Engineer: The target is a DUF2958 family protein from Dyadobacter; the sequence shown may be just one domain of it.

Target sequence: MSRLLTPAEQALLEENGMRTDQGNEIDPPPVVKLFAVNGVATWLLTELSPFYPGMAFGLADLNDGKPELDNVFMPELETVQFDDDGGFIVEKDEDFKPEYPLSVFTEAAIMCGKITEDPEQLALAQRRLESRAP

Starting binder sequence: MWALFRPLIEEVSELIEGLDETDKYRFKRLALKVLVIMEQNIGKDKEETKEKARKKVEEHRPKIVRKHPDLADKVIDYLYRKGWDEFKELLQ

All structures here are computed models, and the effects on binding are estimates drawn from them, with no experimental test so far.

The first trial is L32N, on the binder's helix 2. Does the variant represent an improvement in binding to the target?

Analyst: No, a regression is predicted, so the parent sequence stays as it is. In the parent, L32 packs against F51, Y52, M55 and F57 of the target, a largely greasy and aromatic patch. N32 makes only light contact with Y52, M55, F57 and N71. Nearby, the binder's R29 loses a hydrogen bond to the target's T20 and V36 loses its packing on F51, while W2 picks up contact with E76. The likely reason is polarity: asparagine's amide is a poor substitute for a hydrophobic side chain here.

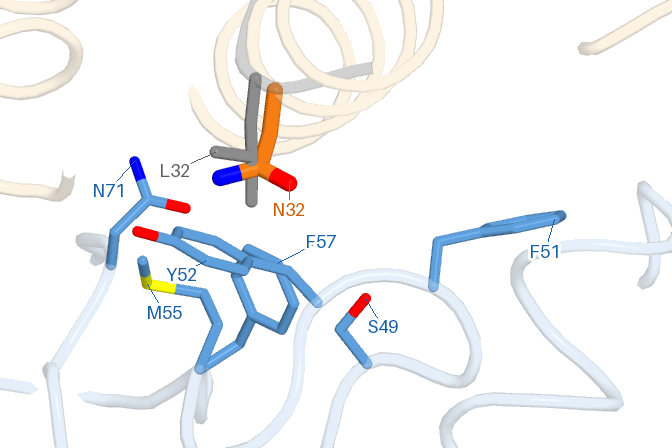
Close-up of L32N, with the old side chain in gray, the new one in orange and the target's S49, F51, Y52, M55, F57 and N71 in blue. Here and below, any dashes link polar atoms that lie close in one sampled model; a bond that most other predictions lack is treated as absent in the text.

Engineer: The next trial puts threonine at the same place, L32T. It is smaller than leucine and carries a hydroxyl, but keeps a methyl group. Should I expect it to boost binding?

Analyst: No, expect a decline; the variant is predicted to bind worse, and the parent sequence is kept. The packing of L32 on the target's F51, Y52, M55 and F57 disappears, and T32 has a hydrogen bond to N71 instead. My inference is that one polar contact doesn't repay the loss of that hydrophobic packing.

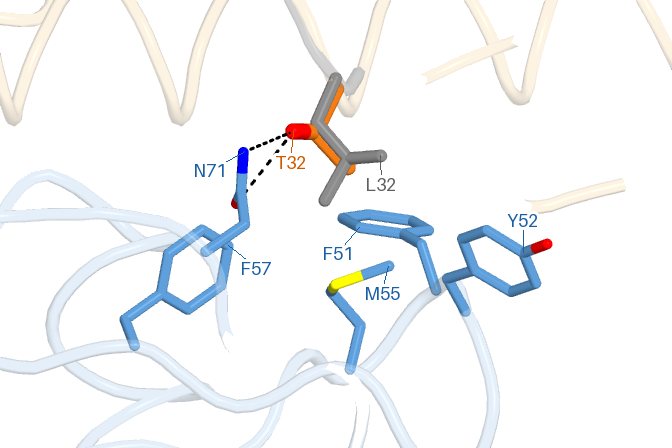
Close-up of L32T, showing the old and new side chains with the target's F51, Y52, M55, F57 and N71.

Engineer: Now a different spot on helix 2: K28L, which swaps a positive charge for a hydrophobic side chain. Can this variant out-bind the parent sequence?

Analyst: No, it falls far short in the predictions, and the mutation is not carried forward. K28 forms salt bridges with the target's E68 and D70, packs on D70, and hydrogen-bonds through its side chain to the backbone of L69. For L28 the model gives no placement reliable enough to read new contacts from. Charge offers a plausible reason: leucine can't pair with those two acidic residues.

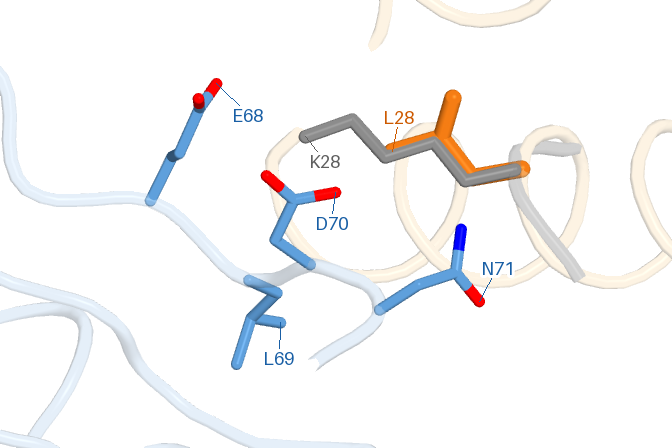
Close-up of K28L, with the variant laid onto the earlier design's pose, beside the target's E68, L69, D70 and N71.

Engineer: Back to position 32 with L32D, which brings in a negative charge. Assuming the variant were built, would it beat the parent sequence at binding the target?

Analyst: Probably not; it is predicted to fall far short, and the parent sequence stands. L32 still has its packing on F51, Y52, M55 and F57 to lose, and the modeled complex with D32 is too uncertain to say what would replace it. A charged side chain is probably a bad match for that greasy surface.

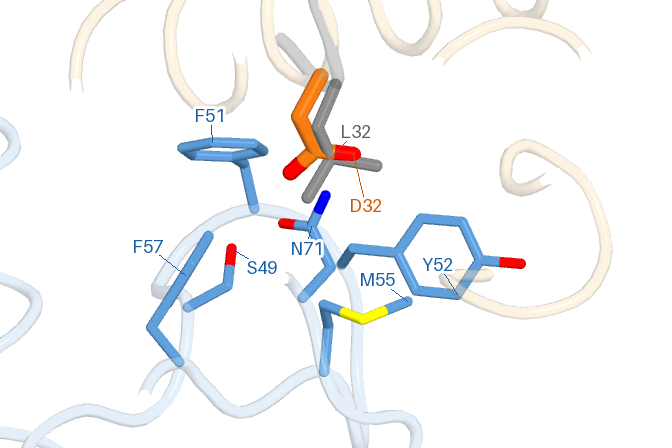
Close-up of L32D, with the variant laid onto the earlier design's pose, beside the target's S49, F51, Y52, M55, F57 and N71.

Engineer: The next trial is E21K, which reverses the charge at a position nearer the start of helix 2. Claim: the variant and the parent sequence bind the target about equally. True or false?

Analyst: True, about equally, as far as the predictions can tell. The mutation is not adopted. E21's side chain hydrogen-bonds to the backbone of the target's L69 and packs on I110. K21 keeps the packing on I110 but not the hydrogen bond, and the binder's K28 also loses its hydrogen bond to the L69 backbone and its packing on D70. Those losses might suggest a decline, so the contacts alone don't explain the tie.

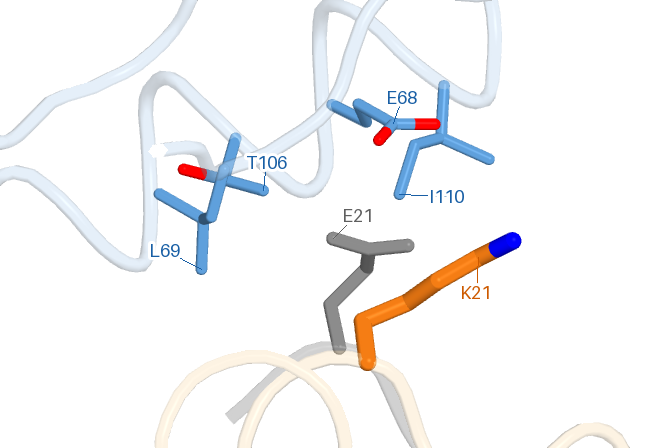
Close-up of E21K, showing the old and new side chains with the target's E68, L69, T106 and I110.

Engineer: Same position, but now an uncharged, hydrophobic side chain: E21V. Answer with up, down, or flat: how does the variant affect binding?

Analyst: Up, by prediction, and E21V becomes part of the parent sequence. The glutamate's hydrogen bond to the L69 backbone goes, but V21 packs on L69, T106 and I110 of the target, a broader contact than E21 had. Elsewhere, R29 loses its hydrogen bond to T20 and H60 loses one to the backbone of D21. The gain probably reflects a nonpolar side chain suiting the area around L69 and I110 better than a charged one, which also fits lysine bringing no benefit here.

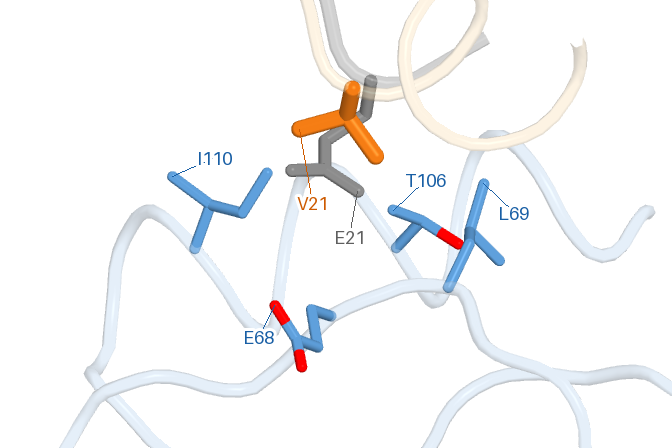
Close-up of E21V, showing the old and new side chains with the target's E68, L69, T106 and I110.

Engineer: With V21 in place, the next trial is L32G, which removes the side chain at position 32 altogether. Does the variant represent an improvement in binding to the target?

Analyst: No, a large regression is predicted, and L32 is retained. In this parent, the leucine packs on the target's F51, Y52 and M55. With G32, the model can't place the binder with any confidence, so there are no new contacts to interpret. Size is the simplest explanation: glycine has no side chain to fill the space leucine occupied.

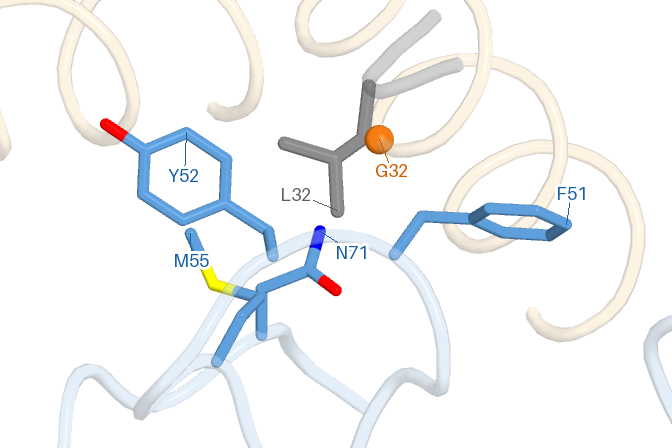
Close-up of L32G, showing the position with the target's F51, Y52, M55 and N71.

Engineer: Next comes K24R on helix 2, one positively charged residue for another. Should I expect it to boost binding?

Analyst: Yes, a boost is likely according to the predictions, and K24R joins the parent sequence. K24 has no steady contact with the target, whereas R24 forms a salt bridge with E68. Changes also appear away from the mutation: the binder's H60 regains its hydrogen bond to the backbone of D21 and packs on that residue, giving up its packing on Q22, and R61 forms a salt bridge with D21. The added pairing of opposite charges may account for the gain, though the shifts around D21 could contribute too.

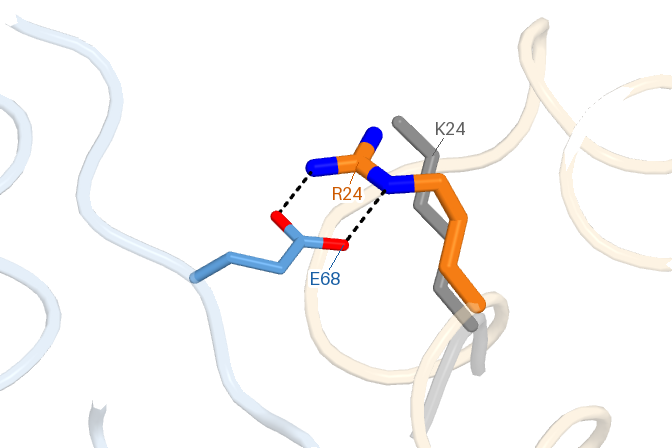
Close-up of K24R, showing the old and new side chains with the target's E68.

Engineer: Position 32 again, this time with a long, positively charged side chain: L32K. Can the variant out-bind the parent sequence?

Analyst: No, it is predicted to fall well short, and the leucine stays. L32 packs on the target's F51, Y52, M55 and F57, while the pose with K32 is too unsure to support any reading of its contacts. Lysine has length to spare, so the problem is more likely its charge beside hydrophobic and aromatic neighbors.

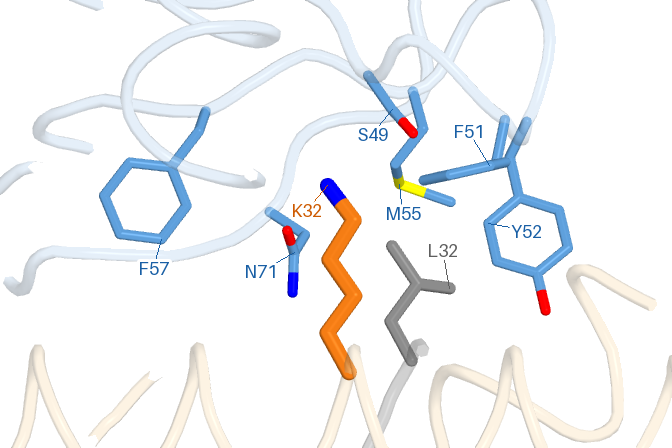
Close-up of L32K, showing the old and new side chains with the target's S49, F51, Y52, M55, F57 and N71.

Engineer: The next trial returns to position 28 with K28Q, which keeps a polar side chain but drops the charge. Assuming it were built, would it beat the parent sequence at binding the target?

Analyst: Probably not; the prediction is a much weaker binder, so K28 is kept. The lysine has salt bridges with the target's E68 and D70, packing on E68, and a side-chain hydrogen bond to the L69 backbone. Q28 only grazes E68, L69, D70 and N71. The binder's Y25 also loses packing on D70 and P62 loses its packing on G23, while W2 gains some on N71. Being polar seems not to be enough; the positive charge is probably what matters beside these acids.

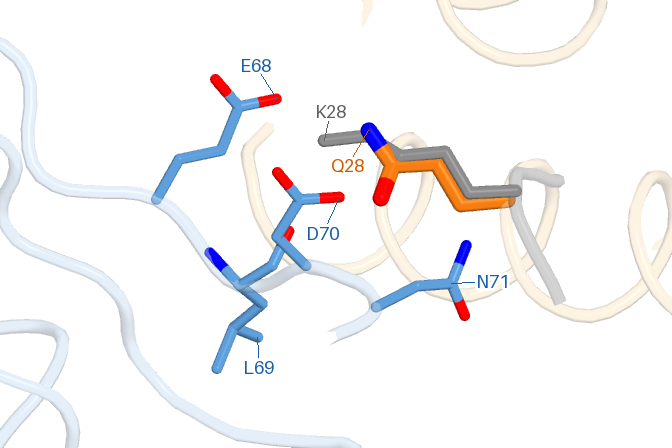
Close-up of K28Q, showing the old and new side chains with the target's E68, L69, D70 and N71.

Engineer: Now R29F, one residue along, trading a positive charge for an aromatic ring. Claim: the variant and the parent sequence bind the target about equally. True or false?

Analyst: False; the variant is predicted to bind far worse, and R29 remains. The arginine packs on the target's T20 and F57 and forms a salt bridge with E47. F29 does find packing, on T20, D21 and F51, but the salt bridge is gone. Elsewhere, Y25 no longer packs on D70, P62 no longer packs on G23, and R61 switches its salt bridge from D21 to E25. The likeliest cost is leaving E47 without its charged partner, which the ring can't replace.

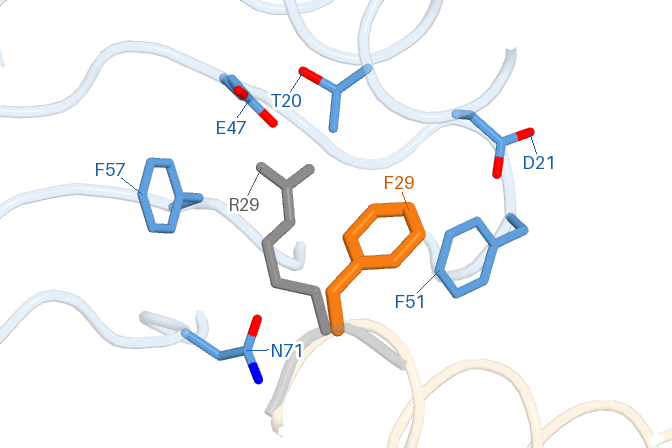
Close-up of R29F, showing the old and new side chains with the target's T20, D21, E47, F51, F57 and N71.

Engineer: The next mutation is Y25G, which strips a large aromatic side chain from helix 2. Up, down, or flat: how does it affect binding?

Analyst: Up, in the predictions, and Y25G enters the parent sequence. Y25 packs on the target's F57, L69 and D70, and G25 keeps only slight contact with F57 and L69. Around it, V21 adds packing on E68 and K28 gains a hydrogen bond from its backbone to N71. On the other side of the ledger, L32 loses its packing on F57, and H60 trades its contacts with D21 for packing on Q22. These contacts don't clearly explain the improvement, especially since glycine usually makes a helix less stable. I'd treat it as a result to note, not a rule.

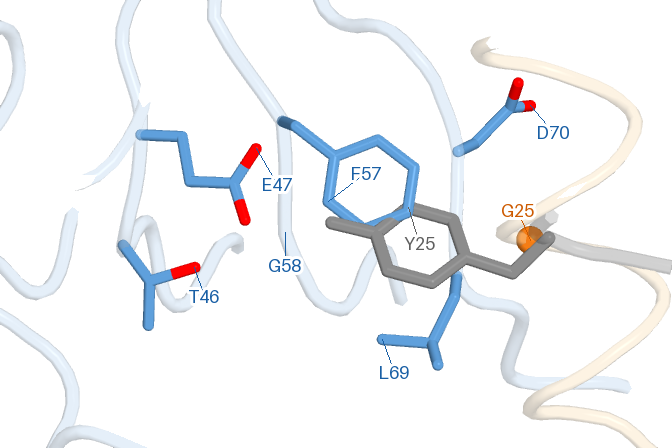
Close-up of Y25G, showing the position with the target's T46, E47, F57, G58, L69 and D70.

Engineer: Next is T22E, a negative charge on helix 2 right beside V21. Does it represent an improvement in binding to the target?

Analyst: No; predicted binding is neither better nor worse, and the parent sequence keeps T22. The threonine has only a glancing contact with the target's L69, and E22 does little more, brushing L69, S103 and T106. V21 loses its packing on E68. A residue this marginal probably has little influence in either form.

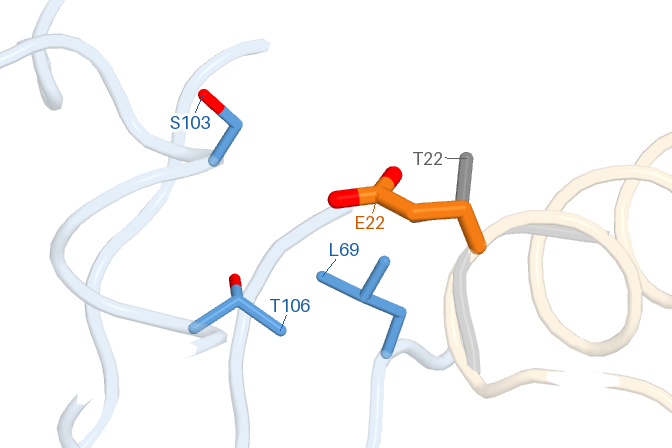
Close-up of T22E, showing the old and new side chains with the target's L69, S103 and T106.

Engineer: The next trial moves to helix 5 with L90A, a smaller hydrophobic residue near the end of the chain. Should I expect a boost?

Analyst: No, expect no change, going by the predictions; the mutation is not adopted. Neither L90 nor A90 has a steady contact with the target, which probably explains the tie.

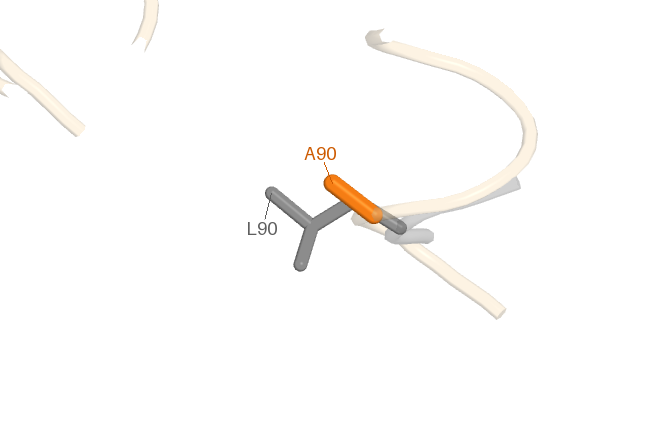
Close-up of L90A, showing the old and new side chains, with no target residue close enough to be drawn.

Engineer: Now R24Q, which takes the charge away from the arginine introduced earlier. Can the variant out-bind the parent sequence?

Analyst: No, it is predicted to tie, and R24 stays. The salt bridge between R24 and the target's E68 is lost, Q24 makes no steady contact, and V21 loses its packing on T106. So in this parent, that salt bridge appears dispensable. One possibility is that K28, which also pairs with E68, covers much of the need for positive charge there.

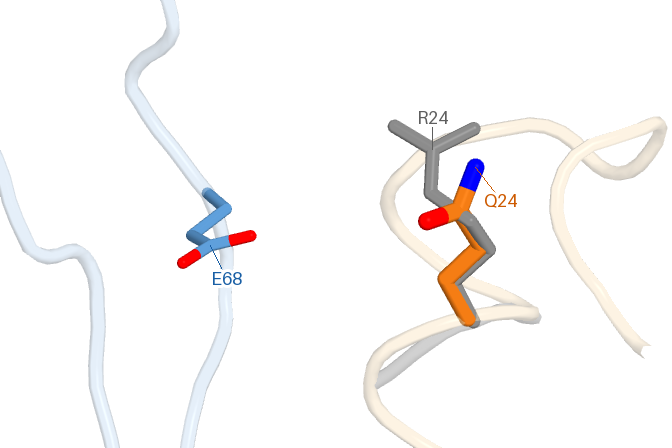
Close-up of R24Q, showing the old and new side chains with the target's E68.

Engineer: Back on helix 5, the next trial is A72V, a slightly bulkier hydrophobic residue. Assuming it were built, would it beat the parent sequence at binding the target?

Analyst: Probably not; the two are predicted to be even, and A72 is kept. Position 72 has no steady target contact before or after. Some contacts shift at a distance: H60 goes back to D21 and pairs backbone to backbone with G23, while losing its packing on Q22. K28 loses its hydrogen bond to the L69 backbone, and R29 its packing on T20. The contacts don't show how the mutation would cause those shifts, and they bring no predicted net effect.

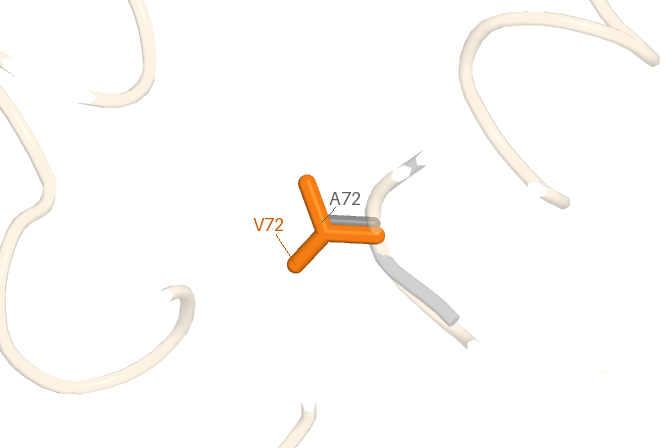
Close-up of A72V, showing the old and new side chains, with no target residue close enough to be drawn.

Engineer: Next, K33Q on helix 2, which removes another positive charge. Claim: the variant and the parent sequence bind the target about equally. True or false?

Analyst: True, about equally, by prediction, and K33 stays in the parent sequence. K33 forms a salt bridge with the target's D21 and packs on F51. Q33 keeps the packing and loses the salt bridge. H60 again gains contacts with D21 and G23 and gives up Q22, while R29 loses its packing on T20. The retained contact with F51, along with H60's new ones, may offset the lost charge pairing.

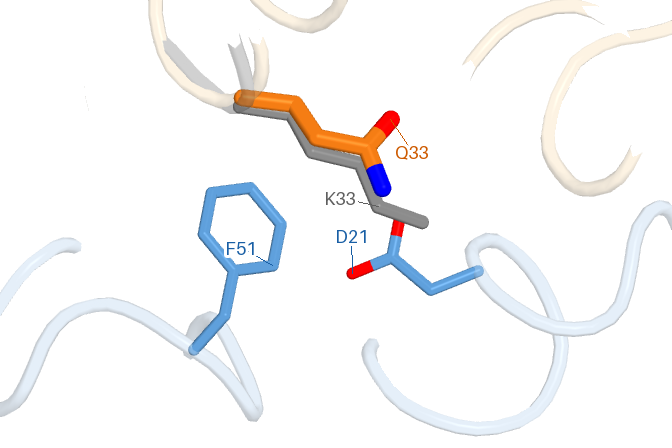
Close-up of K33Q, showing the old and new side chains with the target's D21 and F51.

Engineer: Which design comes out on top overall, and what does it carry?

Analyst: The best is the parent sequence from that trial, the starting binder with E21V, K24R and Y25G. It is predicted to bind far better than the start.

Final binder sequence: MWALFRPLIEEVSELIEGLDVTDRGRFKRLALKVLVIMEQNIGKDKEETKEKARKKVEEHRPKIVRKHPDLADKVIDYLYRKGWDEFKELLQ

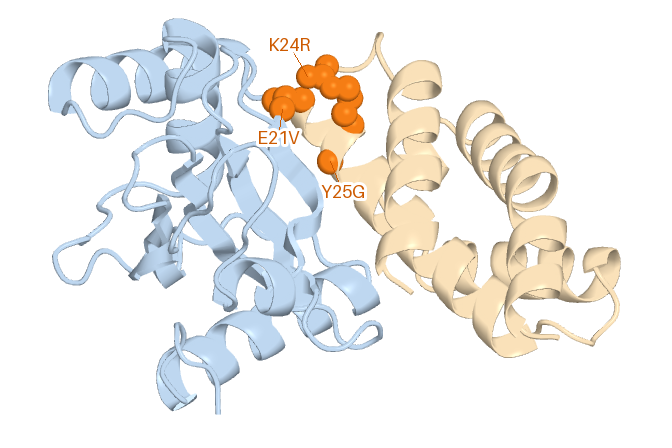
The whole final complex, with the target in pale blue, the binder in pale orange, and the side chains that differ from the start as orange spheres.

Engineer: So what does this target want from a binder?

Analyst: The predictions favor a helix 2 that matches greasy surface with greasy side chains and acidic surface with positive ones. Position 32 faces the target's F51, Y52 and M55 and favors leucine: asparagine and threonine are predicted to be worse, and aspartate, lysine and glycine far worse. Other hydrophobic residues remain untried there. Position 28 sits by E68 and D70 and favors lysine, since both leucine and glutamine cost a great deal. Position 29 favors arginine, which pairs with E47, over phenylalanine.

Position 21 favors a small hydrophobic residue such as valine against L69, T106 and I110; glutamate and lysine there look about equal to each other. Not every charge pair is worth defending, though. Arginine at 24 helps when it replaces lysine, yet glutamine later matches it in a changed background, and glutamine at 33 also ties with lysine. Position 25 does better with glycine than tyrosine, for reasons the contacts leave open.

In the final model, W2, F5 and V36 add hydrophobic packing, while R6 and R26 pair with E76 and E25. None of those positions was varied, so their importance is only inferred. What to avoid is clearer: polar, charged or missing side chains at 32, and loss of the positive charge at 28 or 29. Changes at 72 and 90, away from the interface, are expected to gain little.